Single substitutions in a nanobody modelled against a Paenibacillus monooxygenase

The nanobody covered a patch of helix and loop near the N-terminus of the antibiotic biosynthesis monooxygenase from Paenibacillus, together with an adjoining stretch from much later in the chain. The surface mixed charged and polar side chains with exposed phenylalanine and proline rings. All structures and effects described here came from computation, and none was measured by experiment.

Target sequence, possibly one domain of the protein: MYIEMLTIVVQEGFAEQVAARFTAPAEVEKAEGFLDLSVMAKRPSKGEQEVIVMIRWSSEAHWKAWEVSEPHLEGHRRERERGKPPFVVSSKSAVYAVHATKGPAGAE

Starting nanobody: EVQLVESGGGQVETGGSLRLSCQASGSVKNIISLAWFRQRPGKEREFVATIFLAKGTVTYGSSVKGRFTISRDNAKSTVYLQMNSLKPEDTAVYYCYASLRTDDSWGQGTQVTVSS

Backbone model:
């Protein structure tokens, strides 16, 4: 399993917009190996709020196939033309290989 | 699609008040939030205020908090910005902004000029 994490800092109050935009029907959930997408928000601080978008992939290969896919590249082109949303302060991404997972007690 | 039309701009003296209006039309049920941004001469657009339509939650930029009030009239798909205790530094073009799930929309802007 391979995890992509987007860290997005927004003006306070805009975490709902980030959540709405990333949970709207899109192309990423149609990609082979997509497992789920979660949007998490930190408590606001100093007029800003950190939001994490976590995307789970079956494998690094599935994530890499998405990265070079036409739907992904088209999304980047539209974003470049439009520019950053006015409420986004900063963003960065990171990817992680899952080394271990622990389930609830008594589960399989 | 959503179209936004601002009105209520004009010239006012320092300490005065103005009320801006923004009427939304089109696919208004898709709007998540309505906001005001402003652009001062030579500056980038900056956040003024927003109202989130589901919960009615409001937030303000630090420079206008306590002086400006955002409100809405859902029957007319209209958002308002009441601007009190105006200062020369509030002189700007004020833009209505709608955030949707996959996109956004901007109005054409209305000029507010605060004279000394």
């Amino acid at each position: 399993m391979y995890i992509e994490m987007l860290t997005i800092v927004v003006q306070e109050g805009f975490a709902e917009q980030v959540a709405a935009r990333f949970t709207a029907p899109a192309e990423v959930e149609k990609a082979e190996g997509f497992l789920d997408l979660s949007v998490m928000a930190k408590r606001p601080s100093k007029g800003e709020q950190e939001v994490i978008v976590m995307i789970r992939w079956s494998s690094e290969a599935h994530w890499k196939a998405w990265e070079v896919s036409e739907p992904h590249l088209e999304g980047h082109r539209r974003e470049r033309e439009r520019g950053k949303p006015p409420f986004v302060v900063s963003s960065k991404s990171a990817v992680y290989a899952v080394h271990a997972t622990k389930g609830p007690a008594g589960a399989e | 699609e959503v179209q936004l039309v601002e009105s209520g701009g004009g010239q006012v003296e320092t300490g005065g008040s103005l009320r801006l209006s923004c009427q939304a039309s089109g696919s208004v049920k898709n709007i998540i939030s309505l906001a005001w941004f402003r652009q001062r001469p030579g500056k980038e657009r900056e956040f003024v205020a927003t109202i989130f339509l589901a919960k009615g939650t409001v937030t303000y930029g630090s420079s206008v908090k306590g002086r400006f009030t955002i409100s809405r009239d859902n029957a007319k798909s209209t958002v308002y910005l009441q601007m009190n205790s105006l200062k020369p530094e509030d002189t700007a073009v004020y833009y209505c902004y709608a955030s949707l799930r996959t996109d956004d929309s901007w109005g054409q802007g209305t000029q507010v000029t605060v004279s000394s």

Residues were numbered sequentially along each chain, without an antibody numbering scheme. On the target, a loop bearing E12, G13 and F14 led into a helix presenting E16, Q17, A20 and R21, followed by a loop with A24 and P25. R82, P86 and F87 completed the site. Each trial made one substitution in the current lead, the best design up to that point.

The first trial was Y97E, in CDR3, where the tyrosine hydrogen-bonded to the target's R21 and rested against its P86 and F87. The variant underperformed the starting design in silico. It could not be placed on the target with confidence; glutamate might have been expected to suit a nearby arginine, but it probably made a poor neighbour for two nonpolar rings.

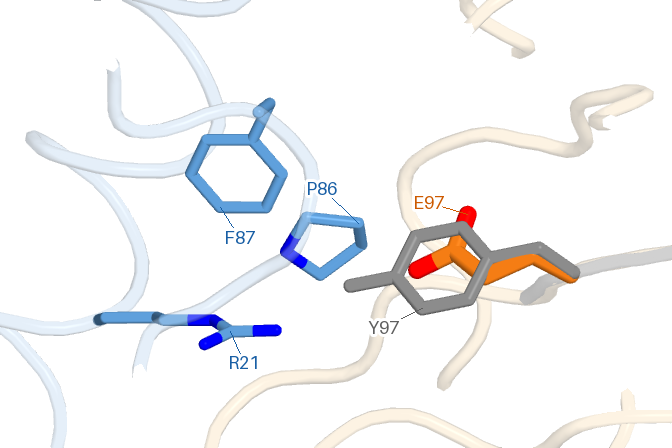
Y97E laid onto the earlier design's pose near target R21, P86 and F87, with the old side chain gray, the new one orange and target residues blue. In every panel, a dashed line is a polar contact in that particular model; the text follows the consensus of the predictions, so the two can differ.

D103Q replaced a CDR3 aspartate that formed a salt bridge with the target's R82 and a backbone hydrogen bond to its R21. This was predicted to diminish binding. No reliable binding mode emerged, perhaps because a neutral amide could not preserve the charge pairing.

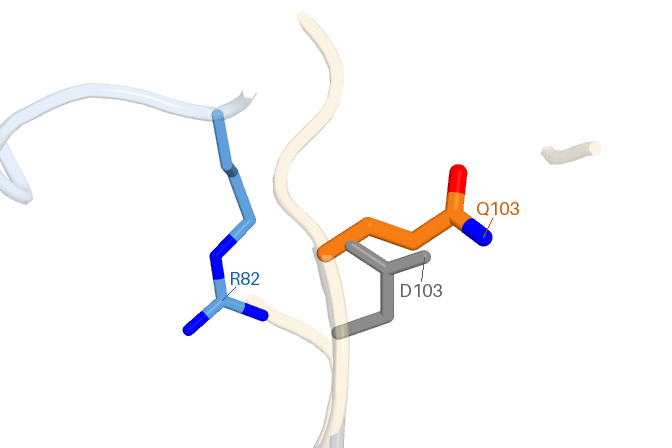
D103Q beside target R82.

Next came T102Y, at a CDR3 threonine that only grazed the target's A24. A large boost in binding was predicted, and the variant became the current lead. The tyrosine lay against A24, hydrogen-bonded to the backbone of target P25 and used its own backbone to bond with R82, while the nanobody's T50 gained contact with target G13. The longer, aromatic side chain apparently reached surface that threonine had left uncovered.

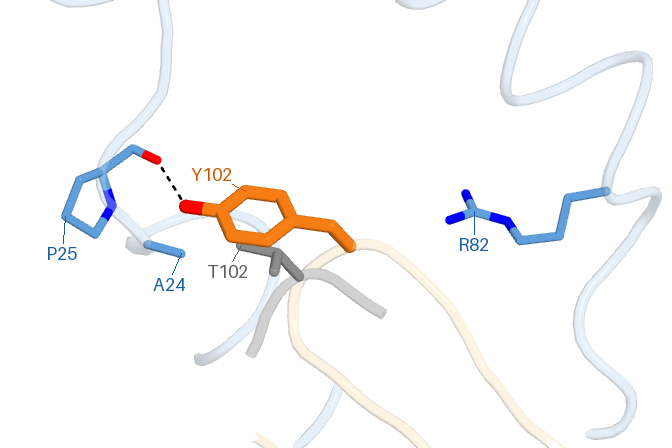
T102Y with target A24, P25 and R82.

In the current lead, the nanobody's Y97 still leaned on the target's P86 and F87. Y97D was expected to reduce affinity sharply. The complex was too uncertain to interpret, but a short, charged side chain would be costly to bury against these rings and could cover little of them.

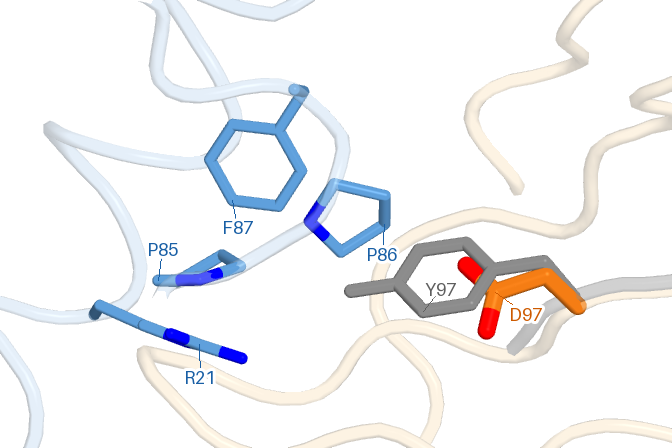
Y97D laid onto the earlier design's pose, with target R21, P85, P86 and F87.

Y97T put a small, uncharged residue in place of the same contact with target P86 and F87. It too underperformed by a wide margin in silico, with no dependable placement on the target. Unwanted charge therefore seemed an incomplete explanation at this position, and loss of the ring was the common factor.

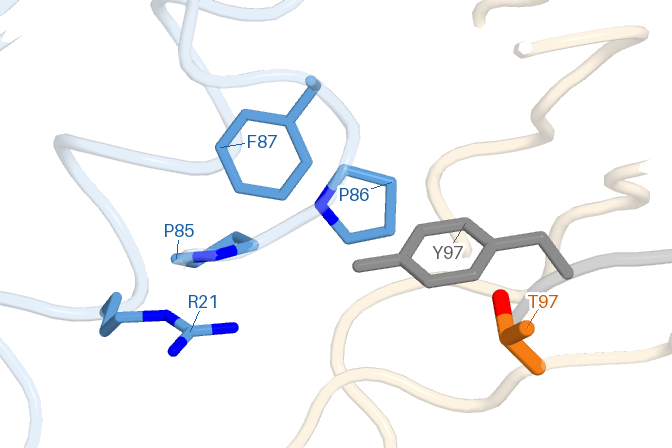
Y97T near target R21, P85, P86 and F87.

Y102S exchanged the tyrosine that touched the target's A24, P25 and R82 for a much smaller hydroxyl-bearing residue. Predicted binding diminished. Serine kept the backbone hydrogen bond to R82 but lost the other two contacts, suggesting that the size and reach of tyrosine mattered beyond that bond.

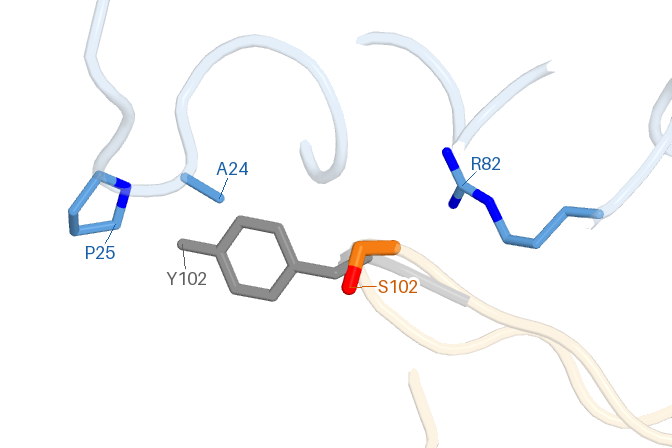
Y102S with target A24, P25 and R82.

The CDR3 residue S99 sat against the target's Q17 and hydrogen-bonded to it. With S99Q, expected affinity was greatly reduced. The glutamine bonded to the backbone of Q17 and touched both Q17 and F87, but the nanobody's T50 lost contact with target G13. A longer side chain may have disturbed a close fit against the helix, despite reaching more of the target.

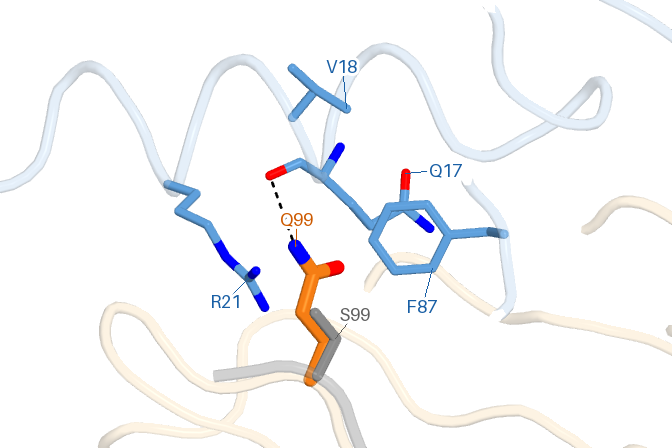
S99Q among target Q17, V18, R21 and F87.

R101V altered a CDR3 arginine that hydrogen-bonded to the backbone of target A20 and lay against A24. The variant outperformed the current lead in silico and took its place, carrying Y102 forward. Valine nestled against the target's R21 and A24 and made a backbone hydrogen bond to R21. A compact, nonpolar residue plausibly suited this alanine-bearing surface, and removing a positive charge near R21 may also have helped.

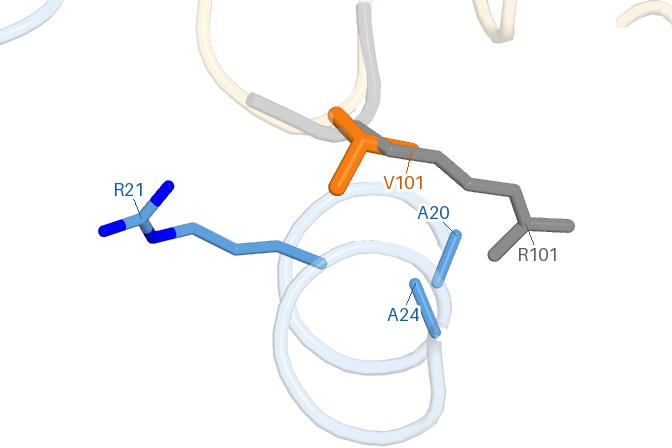
R101V with target A20, R21 and A24.

N30R, in CDR1, changed an asparagine with no persistent target contact. Predicted binding was essentially unchanged, and the substitution was not kept. Arginine found no lasting partner either, consistent with a position outside the interface.

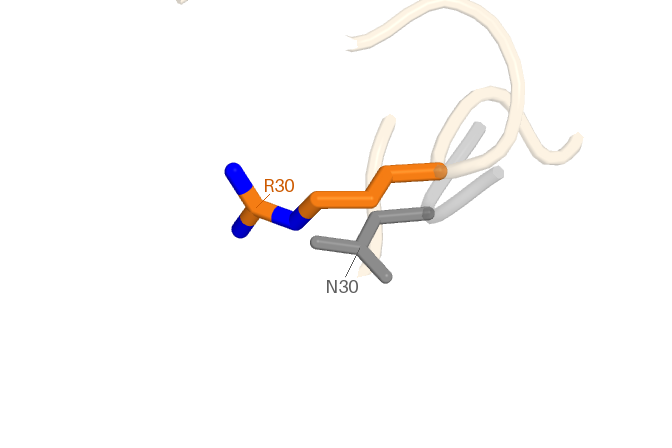
N30R, with no target residue close enough to be drawn.

T59K lengthened a CDR2 residue that rested on the target's E12 and G13. It was predicted to diminish binding severely. The variant had no well-defined position on the target. Although glutamates lay nearby, a long, flexible lysine may have fitted poorly where threonine closely approached the loop.

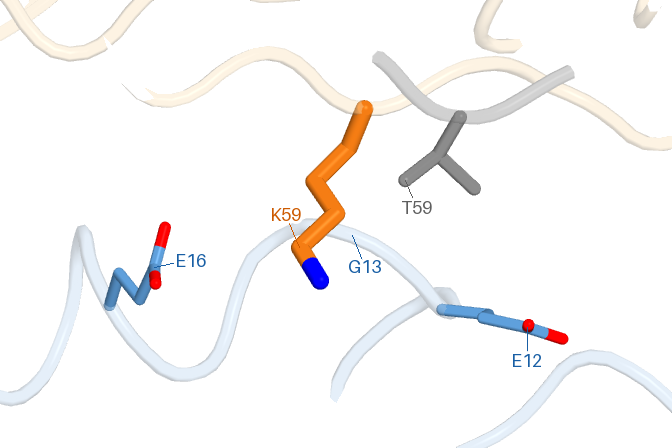
T59K near target E12, G13 and E16.

The CDR3 residue L100 met the target through a backbone hydrogen bond to Q17. L100F left expected affinity about the same and was not adopted. The bond persisted, as one made by the main chain well might, although the neighbouring S99 no longer pressed against Q17. The ring added no contact of its own.

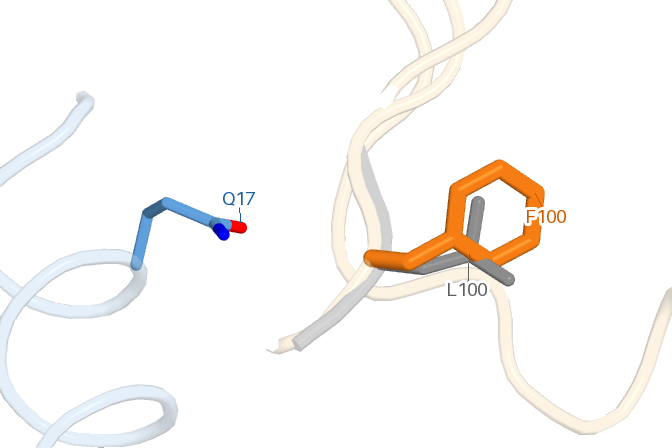
L100F beside target Q17.

T59H placed an imidazole where threonine touched the target's E12 and G13. In silico, the variant underperformed badly. Histidine kept G13, lost E12 and hydrogen-bonded to target E16. Elsewhere, the nanobody's I32, F52 and T57 gained contacts with target R21, A20 and E16, respectively, while L100 lost its backbone bond to Q17. Such scattered changes suggested that the nanobody had shifted into a less favourable seating.

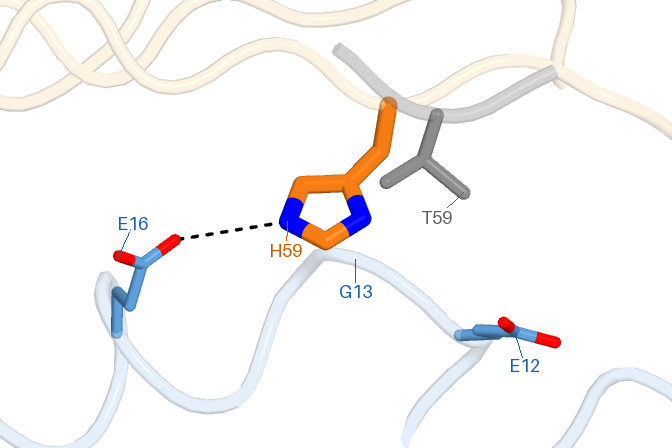
T59H with target E12, G13 and E16.

Y97V substituted a small hydrophobic residue for the tyrosine covering target P86 and F87. A steep reduction in affinity was expected. The binding mode was again unresolved, implying that nonpolar character alone could not replace a broad, flat ring.

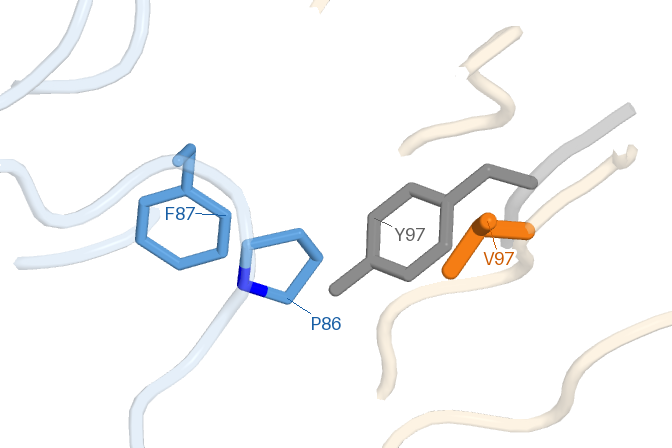
Y97V near target P86 and F87.

In CDR1, S33 by now only brushed the target's Q17. S33N was predicted to boost binding and joined V101 and Y102 in the current lead. Asparagine hydrogen-bonded to the backbone of target G13 and lay against F14, although the nanobody's V101 loosened its contact with A24. The amide probably supplied the reach needed to engage the exposed main chain at the glycine.

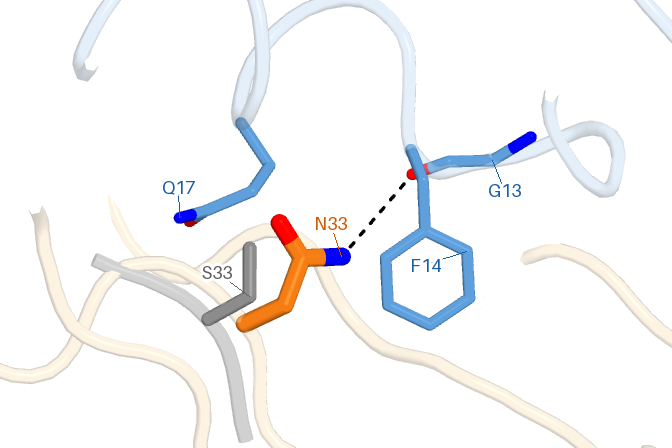
S33N with target G13, F14 and Q17.

V58T gave a hydroxyl to a CDR2 position that had no regular contact with the target. The variant performed on a par with the current lead in silico and was set aside. Threonine, similar in shape to valine, likewise stayed clear of the target.

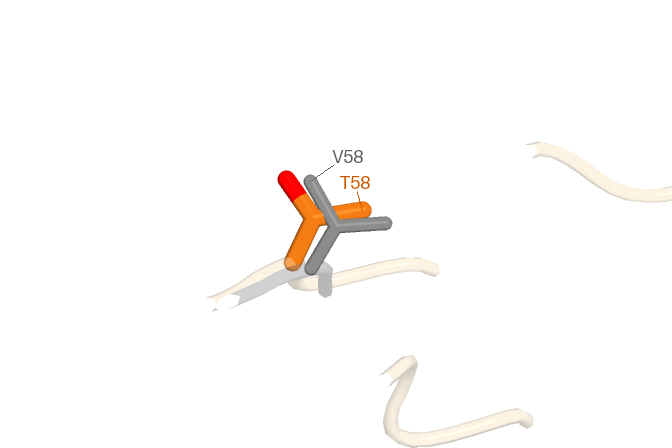
V58T, with no target residue close enough to be drawn.

V101L enlarged the nanobody's valine, which now only skimmed the target's Q17, A20, R21 and A24. No appreciable change in affinity was expected, so valine stayed. Leucine settled against A20, R21 and A24, while the nanobody's S99 eased away from Q17. The gain and loss may have cancelled, leaving either aliphatic residue acceptable.

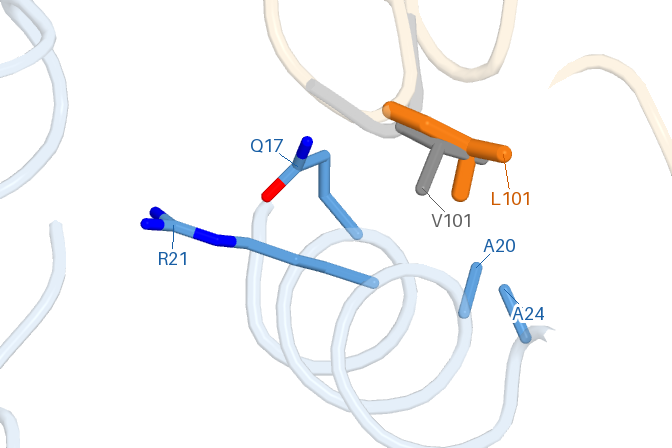
V101L with target Q17, A20, R21 and A24.

Y97W offered a larger aromatic in place of the tyrosine on target P86 and F87. Binding was predicted to diminish markedly. Tryptophan retained both contacts and added target F14, but the nanobody's S99 lost its close fit against Q17. The indole may have been too bulky, so the position appeared to need tyrosine's particular size and shape.

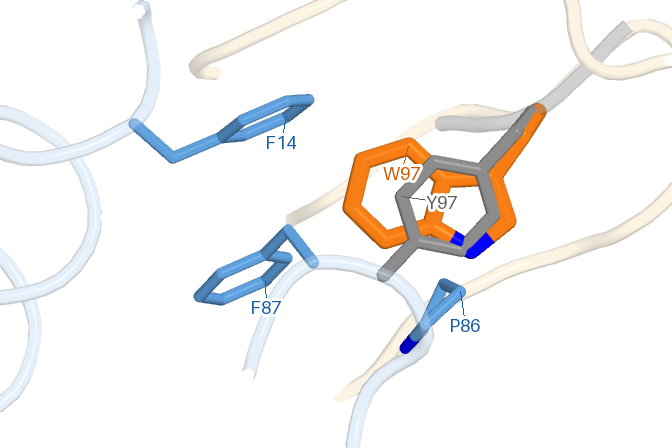
Y97W among target F14, P86 and F87.

T59P introduced proline at the threonine adjoining target E12 and G13. It underperformed substantially in silico. Both contacts survived; the nanobody's F52 gained target G13 and its K55 formed a salt bridge with E16, while I32 lost target A20. These contacts did not readily explain the result, though proline might have strained the local backbone.

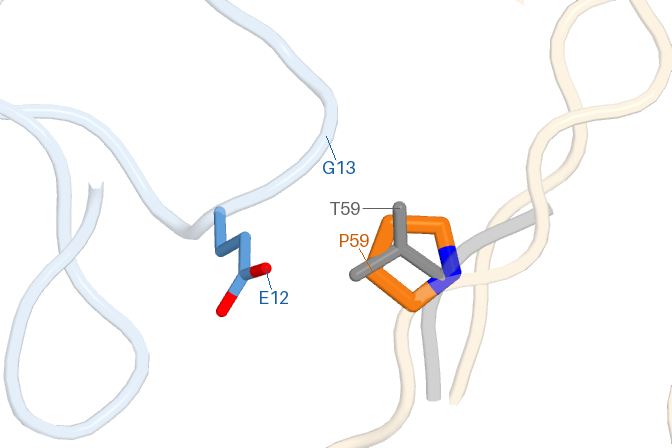
T59P with target E12 and G13.

The best design overall was S33N/R101V/T102Y, which far outperformed the starting nanobody in silico and had a confidently predicted interface.

Final nanobody: EVQLVESGGGQVETGGSLRLSCQASGSVKNIINLAWFRQRPGKEREFVATIFLAKGTVTYGSSVKGRFTISRDNAKSTVYLQMNSLKPEDTAVYYCYASLVYDDSWGQGTQVTVSS

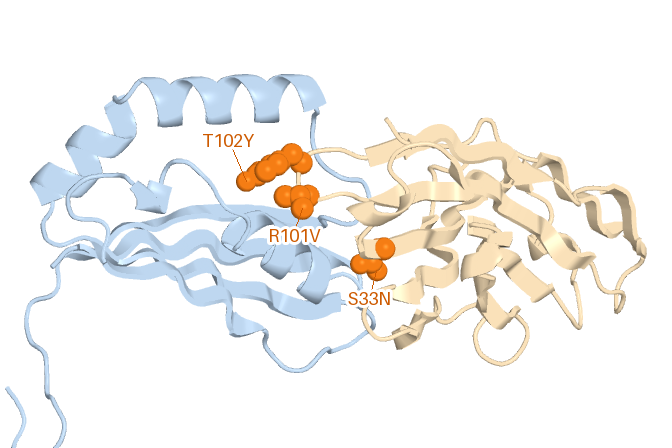
The whole final complex, with the target pale blue, the nanobody pale orange and side chains differing from the start as orange spheres.

Taken together, the predictions favoured aromatic cover for the target's P86 and F87, supplied by the nanobody's Y97 with framework F37 and W106 also on P86. Acidic, smaller and larger replacements for Y97 all fared worse. Tyrosine was also preferred to threonine or serine at nanobody position 102. In the final model it lay against target R21 and kept its backbone bond to R82, so its earlier contacts with A24 and P25 were not fixed features.

Along the target's helix, the predictions favoured a small serine at nanobody position 99, bonded to Q17, and an aliphatic residue over arginine at 101. Aspartate was preferred to glutamine at 103, although this was tried only in the starting design and its salt bridge was absent from the final interface. At the target's E12–F14 loop, the favoured residues were asparagine at 33, bonding to the G13 backbone, and threonine at 59, with the nanobody's F47 and T50 also lying against F14. Positions 30, 58 and 100 were indifferent to the substitutions tried. The changes to avoid were replacing Y97, shrinking Y102, lengthening S99 and putting lysine, histidine or proline at 59, even where the new residue brought additional contacts.